The target, a DUF1311 domain-containing protein from Paracoccaceae, had the sequence: MKVLAGSACAALVLGTMPVTAQEMRFDPTPLETCLASLEDPAASSDCIGRAAYGCMEQPMGETTPGMAFCLEGEFDQWDVKLNKAYQTLRSEYLEQDANRLQGAPALADALRDMQRGWIGFRDARCGFETAQWHGGTGSSPAFLGCMMQMTAEQTVYLWSVFHAGR

The starting minibinder, 72 residues long, had the sequence: MTKKEKMKEKIEKLVERLKKSFENDEPLSEEDLEEYRKIILKGSEEDIAYLFKELKKRLPFKQIFEVKKSLW

This is the structural model for those sequences.
Amino acid sequence: MKVLAGSACAALVLGTMPVTAQEMRFDPTPLETCLASLEDPAASSDCIGRAAYGCMEQPMGETTPGMAFCLEGEFDQWDVKLNKAYQTLRSEYLEQDANRLQGAPALADALRDMQRGWIGFRDARCGFETAQWHGGTGSSPAFLGCMMQMTAEQTVYLWSVFHAGR
Amino acid sequence: MTKKEKMKEKIEKLVERLKKSFENDEPLSEEDLEEYRKIILKGSEEDIAYLFKELKKRLPFKQIFEVKKSLW
């Protein structure tokens, strides 16, 4: 609710402000709780969507802008996790690479090359899914849902790679 | 200053330096990129989220993408 001047013009200028859109909140906790509850970290992919779908239970959460807001929130959450997972694995590999056998491939270089290829594929795949809406109202939720899902899946993959090497 | 407040100040100063590199049409320095990596590696998820929030606040998307790409 934004305060407008209390004169006769307020009714014409005010119109309908999207009060619910201004008050929607993204809560990361349902994802964090799901991940923390796992007995087997290999099941982390079961938690994908928990924060976004919980967010969509709010008023206006199933509208196009509400879905986009919620999906972007969990995408941002996974993007943090992905970047931490990547840098953690990179640091481990740089240490291992210092002691690699002569002629063996550098693990950090291979990780970098894989991640560069993956992000190009993600962006192209999610662009393709968005294009299938022909600019319609589902375009933004389709893009953000795809981005969230693929970013989460890559994060889970990097976690599995890190644990396998320990 | 608390450890959390020191980390926020470090993040804010780093993002300002990155912004100035773009404003001056200069390459991102390796020292700044290494500091960025260390924040990601050693920071909590809250710290990393703050870093990304500060990037979004101060840089257009194209420059944020360039920073992230430089870390690979």

The site was helical and centred on the target's Asp79 to Ser91, where Val80 offered a hydrophobic foothold among charged and polar side chains. Target Tyr86, Arg116 and Ile119 formed an adjoining patch. Every structure and binding effect described here was computed rather than measured.

The first design, with the starting binder as parent, carried Leu41→Phe + Lys68→Thr. Leu41, in helix 2, had lain against target Thr88 and Ser91 and hydrogen-bonded through its backbone to Lys84, while Lys68, in helix 4, had paired with target Asp79. In this variant, the predicted interaction was greatly weakened. No reliable pose emerged, and either the ring's bulk or the lost charge could have been responsible.

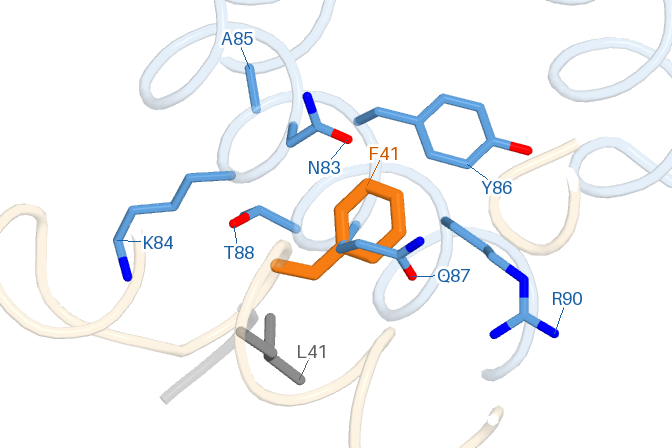
Leu41→Phe is overlaid on the parent's pose, with the old side chain gray, the new one orange and target residues, including Lys84 and Thr88, blue. These views use one predicted model apiece and draw its polar contacts as dashes; a bond that most other predictions lack is treated as absent in the text.

Glu45→Val altered a helix 3 residue that had touched target Val80 and formed a salt bridge with Lys81, close to the target's Glu32. The binder bearing it was predicted to engage far less tightly than the parent. It could not be placed with confidence, suggesting that the bridge outweighed any repulsion from Glu32.

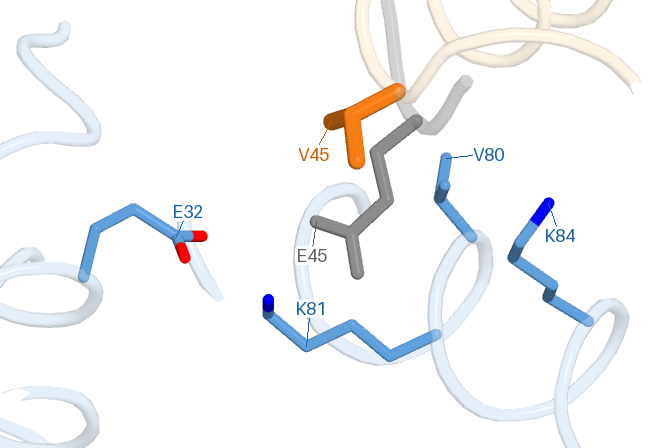
Glu45→Val is shown with target Glu32, Val80 and Lys81.

Leu41→Lys + Glu45→Pro replaced both the leucine beside target Thr88 and the partner of target Lys81. Modelled engagement faded sharply, leaving no dependable pose. Lost packing, the lost bridge and proline's constraint on the backbone were all plausible causes.

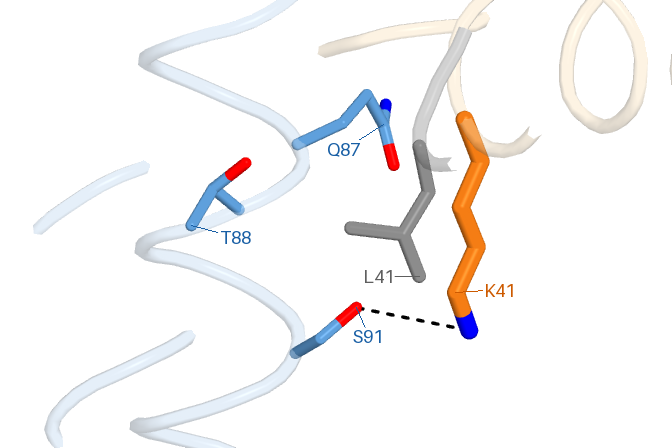
Leu41→Lys is shown with target Gln87, Thr88 and Ser91.

Phe52→Ile + Trp72→Phe changed two aromatics. Phe52, in helix 3, had covered target Asp79, Val80 and Asn83, and the terminal Trp72 had rested on target Tyr86, Arg116 and Ile119. With these swaps, affinity was expected to decrease steeply. The binding geometry was uncertain, and the effects of the two smaller side chains could not be separated.

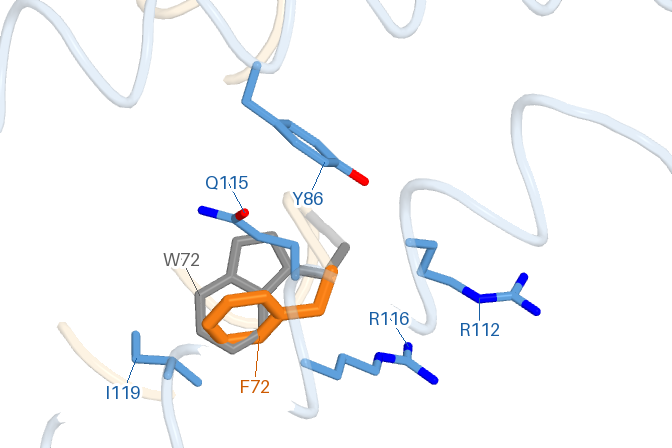
Trp72→Phe is overlaid on the parent's pose near target Tyr86, Arg116 and Ile119.

Leu41→Asn put a polar amide where leucine had met target Thr88 and Ser91. The computed interaction was much weakened. Asn41 kept the backbone bond to target Lys84 but leaned on Gln87 instead, and binder Arg37 lost contact with target Arg90. The position probably suited a medium-sized aliphatic group, consistent with the phenylalanine and lysine designs.

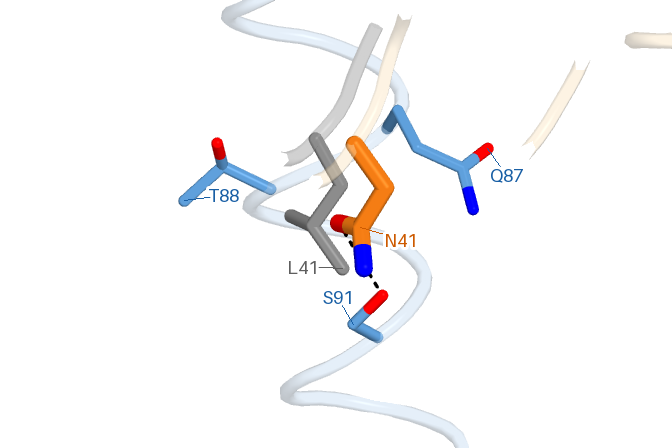
Leu41→Asn appears beside target Gln87, Thr88 and Ser91.

Arg37→Gln + Phe52→Tyr neutralized a helix 2 residue lying against target Gln87 and the like-charged Arg90, and added a hydroxyl to the ring over target Val80. This binder was predicted to engage much less tightly than the parent, and its placement was unresolved. Burying the hydroxyl or shortening residue 37 may have cost more than relieving the repulsion gained.

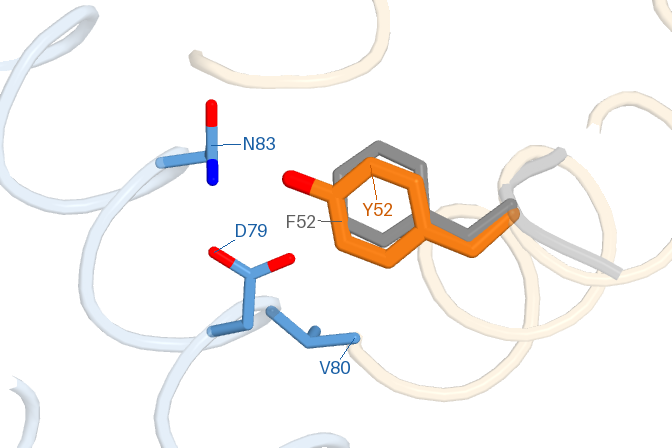
Phe52→Tyr is overlaid on the parent's pose near target Asp79, Val80 and Asn83.

Lys56→Ala truncated the helix 3 lysine that had bridged to target Asp76. Predicted engagement fell away markedly. Although no trustworthy complex was obtained, this single swap suggested that a positive charge facing the acidic surface mattered.

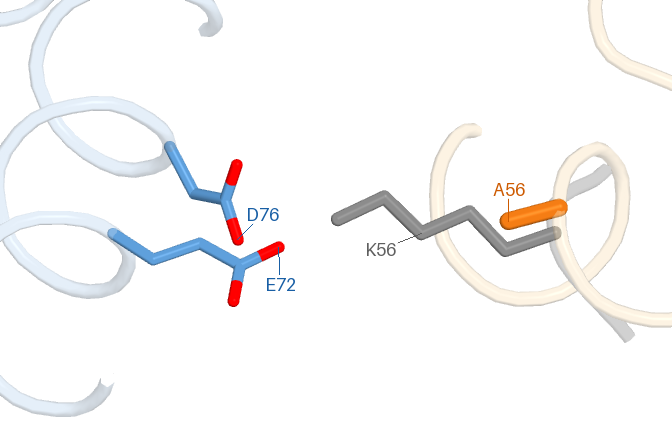
Lys56→Ala is shown with target Glu72 and Asp76.

Ile64→Phe + Phe65→Trp enlarged two helix 4 residues that had made no persistent target contact. Affinity was expected to increase, and this design became the parent. Phe64 still lacked a steady partner, Trp65 grazed target Phe75 and Arg122, and binder Leu41 gained contact with target Gln87. These small changes did not clearly explain the gain.

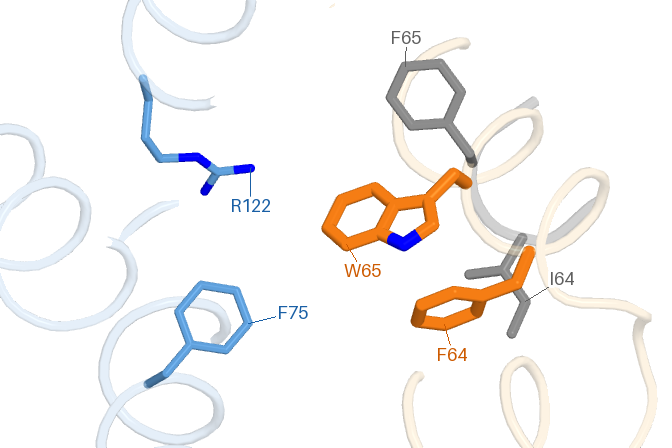
Ile64→Phe + Phe65→Trp is shown with target Phe75 and Arg122.

Ile48→Phe + Lys68→Gln changed the helix 3 residue nestled against target Val80 and Lys84, along with the partner of target Asp79. The modelled interaction was severely weakened, with no settled pose. The ring may have crowded the interface, and glutamine could not replace a salt bridge.

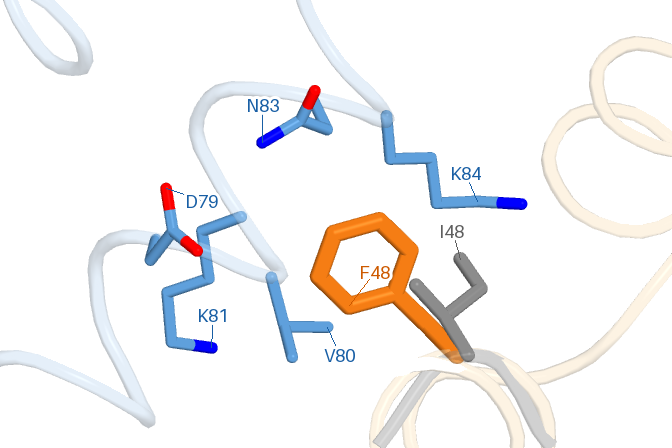
Ile48→Phe is overlaid on the parent's pose near target Val80 and Lys84.

Phe52→Asn + Leu71→His replaced the ring over target Val80 and a helix 4 leucine that had brushed target Tyr86 and Gln87. The binder was predicted to hold far less tightly than the parent and could not be reliably positioned. Loss of the phenyl surface was a likely cause, though it was not isolated.

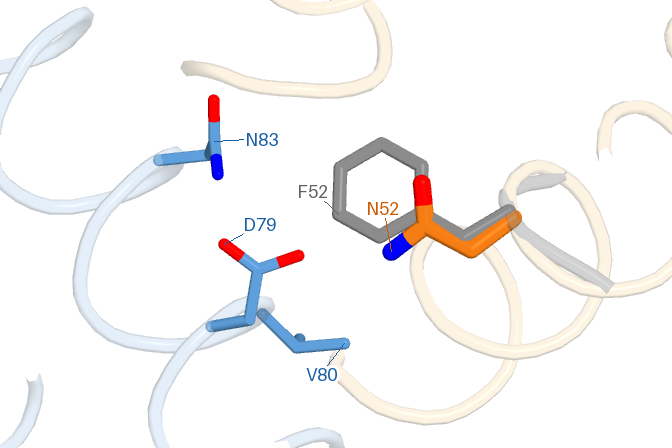
Phe52→Asn is overlaid on the parent's pose near target Asp79, Val80 and Asn83.

Trp72→Phe was then made alone, in a parent whose tryptophan contacted target Tyr86, Gln115, Trp118 and Ile119 and made a backbone hydrogen bond to Arg116. Predicted engagement intensified, and the swap was carried forward. Phe72 kept all these contacts except Trp118, so the smaller ring may have fitted more comfortably. This pointed to Phe52→Ile as the liability in the earlier pairing, although the parents differed.

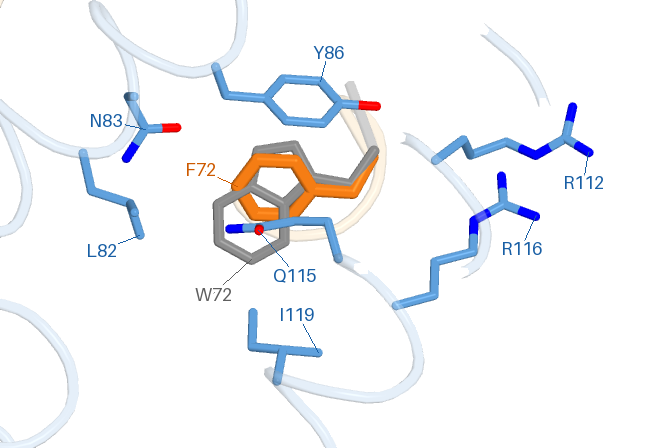
Trp72→Phe appears among target Tyr86, Gln115, Arg116 and Ile119.

Glu45→Val + Ile48→Met exchanged the partner of target Lys81 and the isoleucine against target Val80 and Lys84. Affinity was expected to drop greatly, and no credible pose was found. Because Val45 had been damaging alone, the lost bridge may have sufficed, leaving methionine's effect unknown.

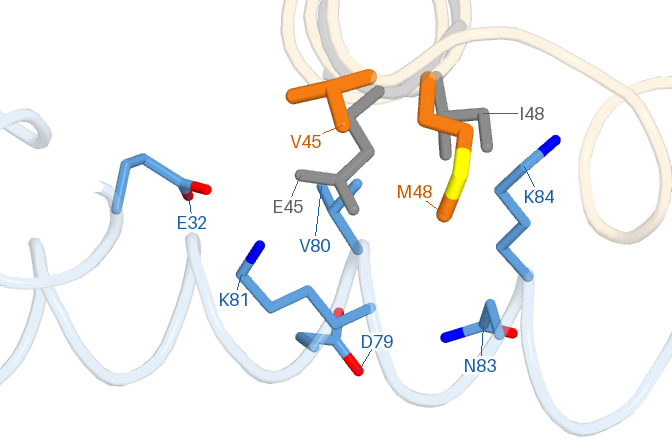
Glu45→Val + Ile48→Met is overlaid on the parent's pose near target Val80, Lys81 and Lys84.

Gly43→Leu added a side chain to the loop between helices 2 and 3, where the backbone had bonded to target Lys84. The computed interaction was greatly weakened. That bond survived, but binder Leu41 lost its own bond to Lys84, and binder Ile40 and Lys69 parted from target Asn83 and Ile119, respectively. Glycine probably allowed a turn that leucine distorted.

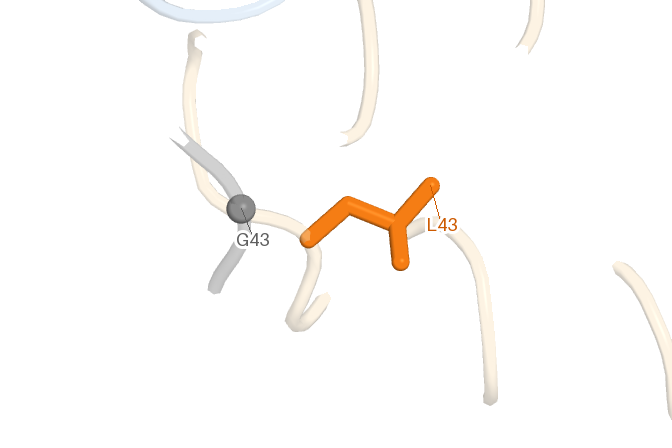
Gly43→Leu is shown with no target residue near enough to be drawn.

Ala49→Arg + Leu71→Tyr enlarged two peripheral residues, the first having skimmed target Val80 and the second target Asn83, Tyr86 and Gln87. This binder was predicted to engage less tightly than the parent. Arg49 still only skimmed Val80, Tyr71 brushed Gln87 alone, and binder Ile40 gained a backbone bond to target Lys84. The added bulk brought no new packing, but the contacts did not account for the decline.

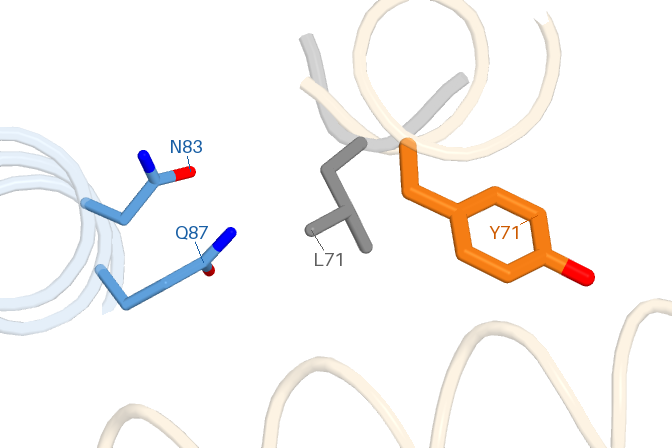
Leu71→Tyr is shown with target Asn83 and Gln87.

Ile48→Val + Trp65→Arg trimmed the residue against target Val80 and Lys84 and replaced a ring that by then rested on target Phe75. Modelled engagement intensified, and both swaps were kept. Val48 retained its contacts, while Arg65 formed a salt bridge with target Asp123. Binder Lys69 gave up that partner and target Ile119, and binder Ile40 and Glu45 gained a backbone bond and packing, respectively, with target Lys84. Better charge pairing or closer seating of helix 3 could have contributed.

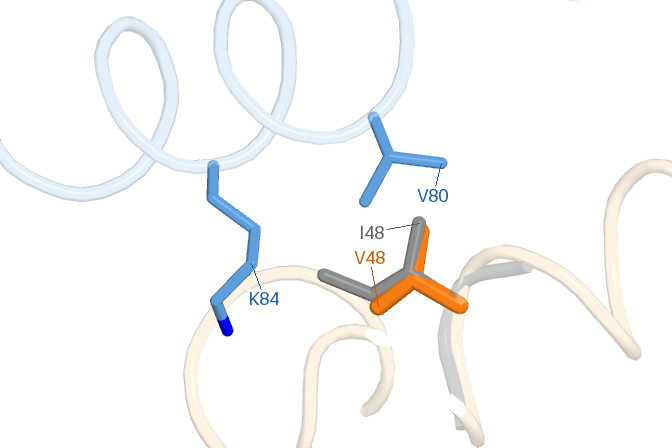
Ile48→Val is shown with target Val80 and Lys84.

Phe72→Glu put an acid in place of the ring lying on target Tyr86, Gln115 and Ile119. Affinity was expected to decrease. The glutamate kept Tyr86, Ile119 and the backbone bond to target Arg116 but lost Gln115, while binder Lys56 regained its bridge to target Asp76. A charged chain probably covered this partly hydrophobic patch less well than a ring.

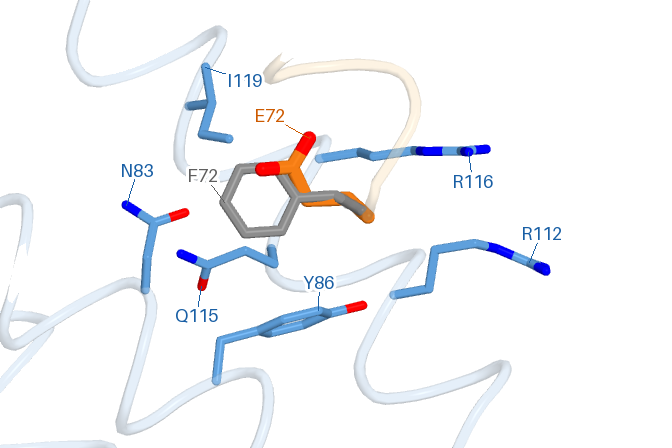
Phe72→Glu appears among target Tyr86, Gln115, Arg116 and Ile119.

The best design carried Ile48→Val + Ile64→Phe + Phe65→Arg + Trp72→Phe. It had a confidently modelled interface and was predicted to bind far better than the start, with the sequence: MTKKEKMKEKIEKLVERLKKSFENDEPLSEEDLEEYRKIILKGSEEDVAYLFKELKKRLPFKQFREVKKSLF

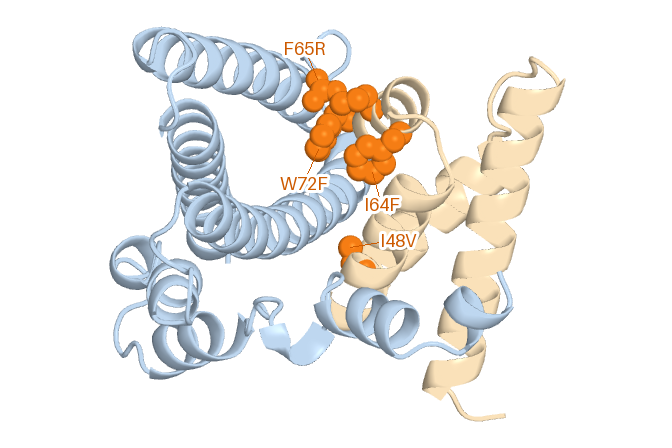
The final complex is shown with the target pale blue, the binder pale orange and the side chains that differ from the start as orange spheres.

Overall, the predictions favored a binder that covered the target helix around Val80 and Lys84 with Ile40, Leu41, a compact aliphatic residue at 48 and Phe52, while Gly43 and its neighbours offered backbone hydrogen bonds to Lys84. Around this core they favored complementary charges: binder Glu45 facing target Lys81, Lys56 facing target Glu72 or Asp76, Lys68 facing target Asp79 and Arg65 facing target Asp123. Phenylalanine was the preferred terminal residue against target Tyr86 and Ile119. Single swaps argued against a polar residue at binder position 41, bulk at 43, loss of charge at 45 or 56, and an acid at 72. Replacing Phe52 or Lys68 and enlarging residue 48 were also disfavored, though these were tested only alongside other swaps.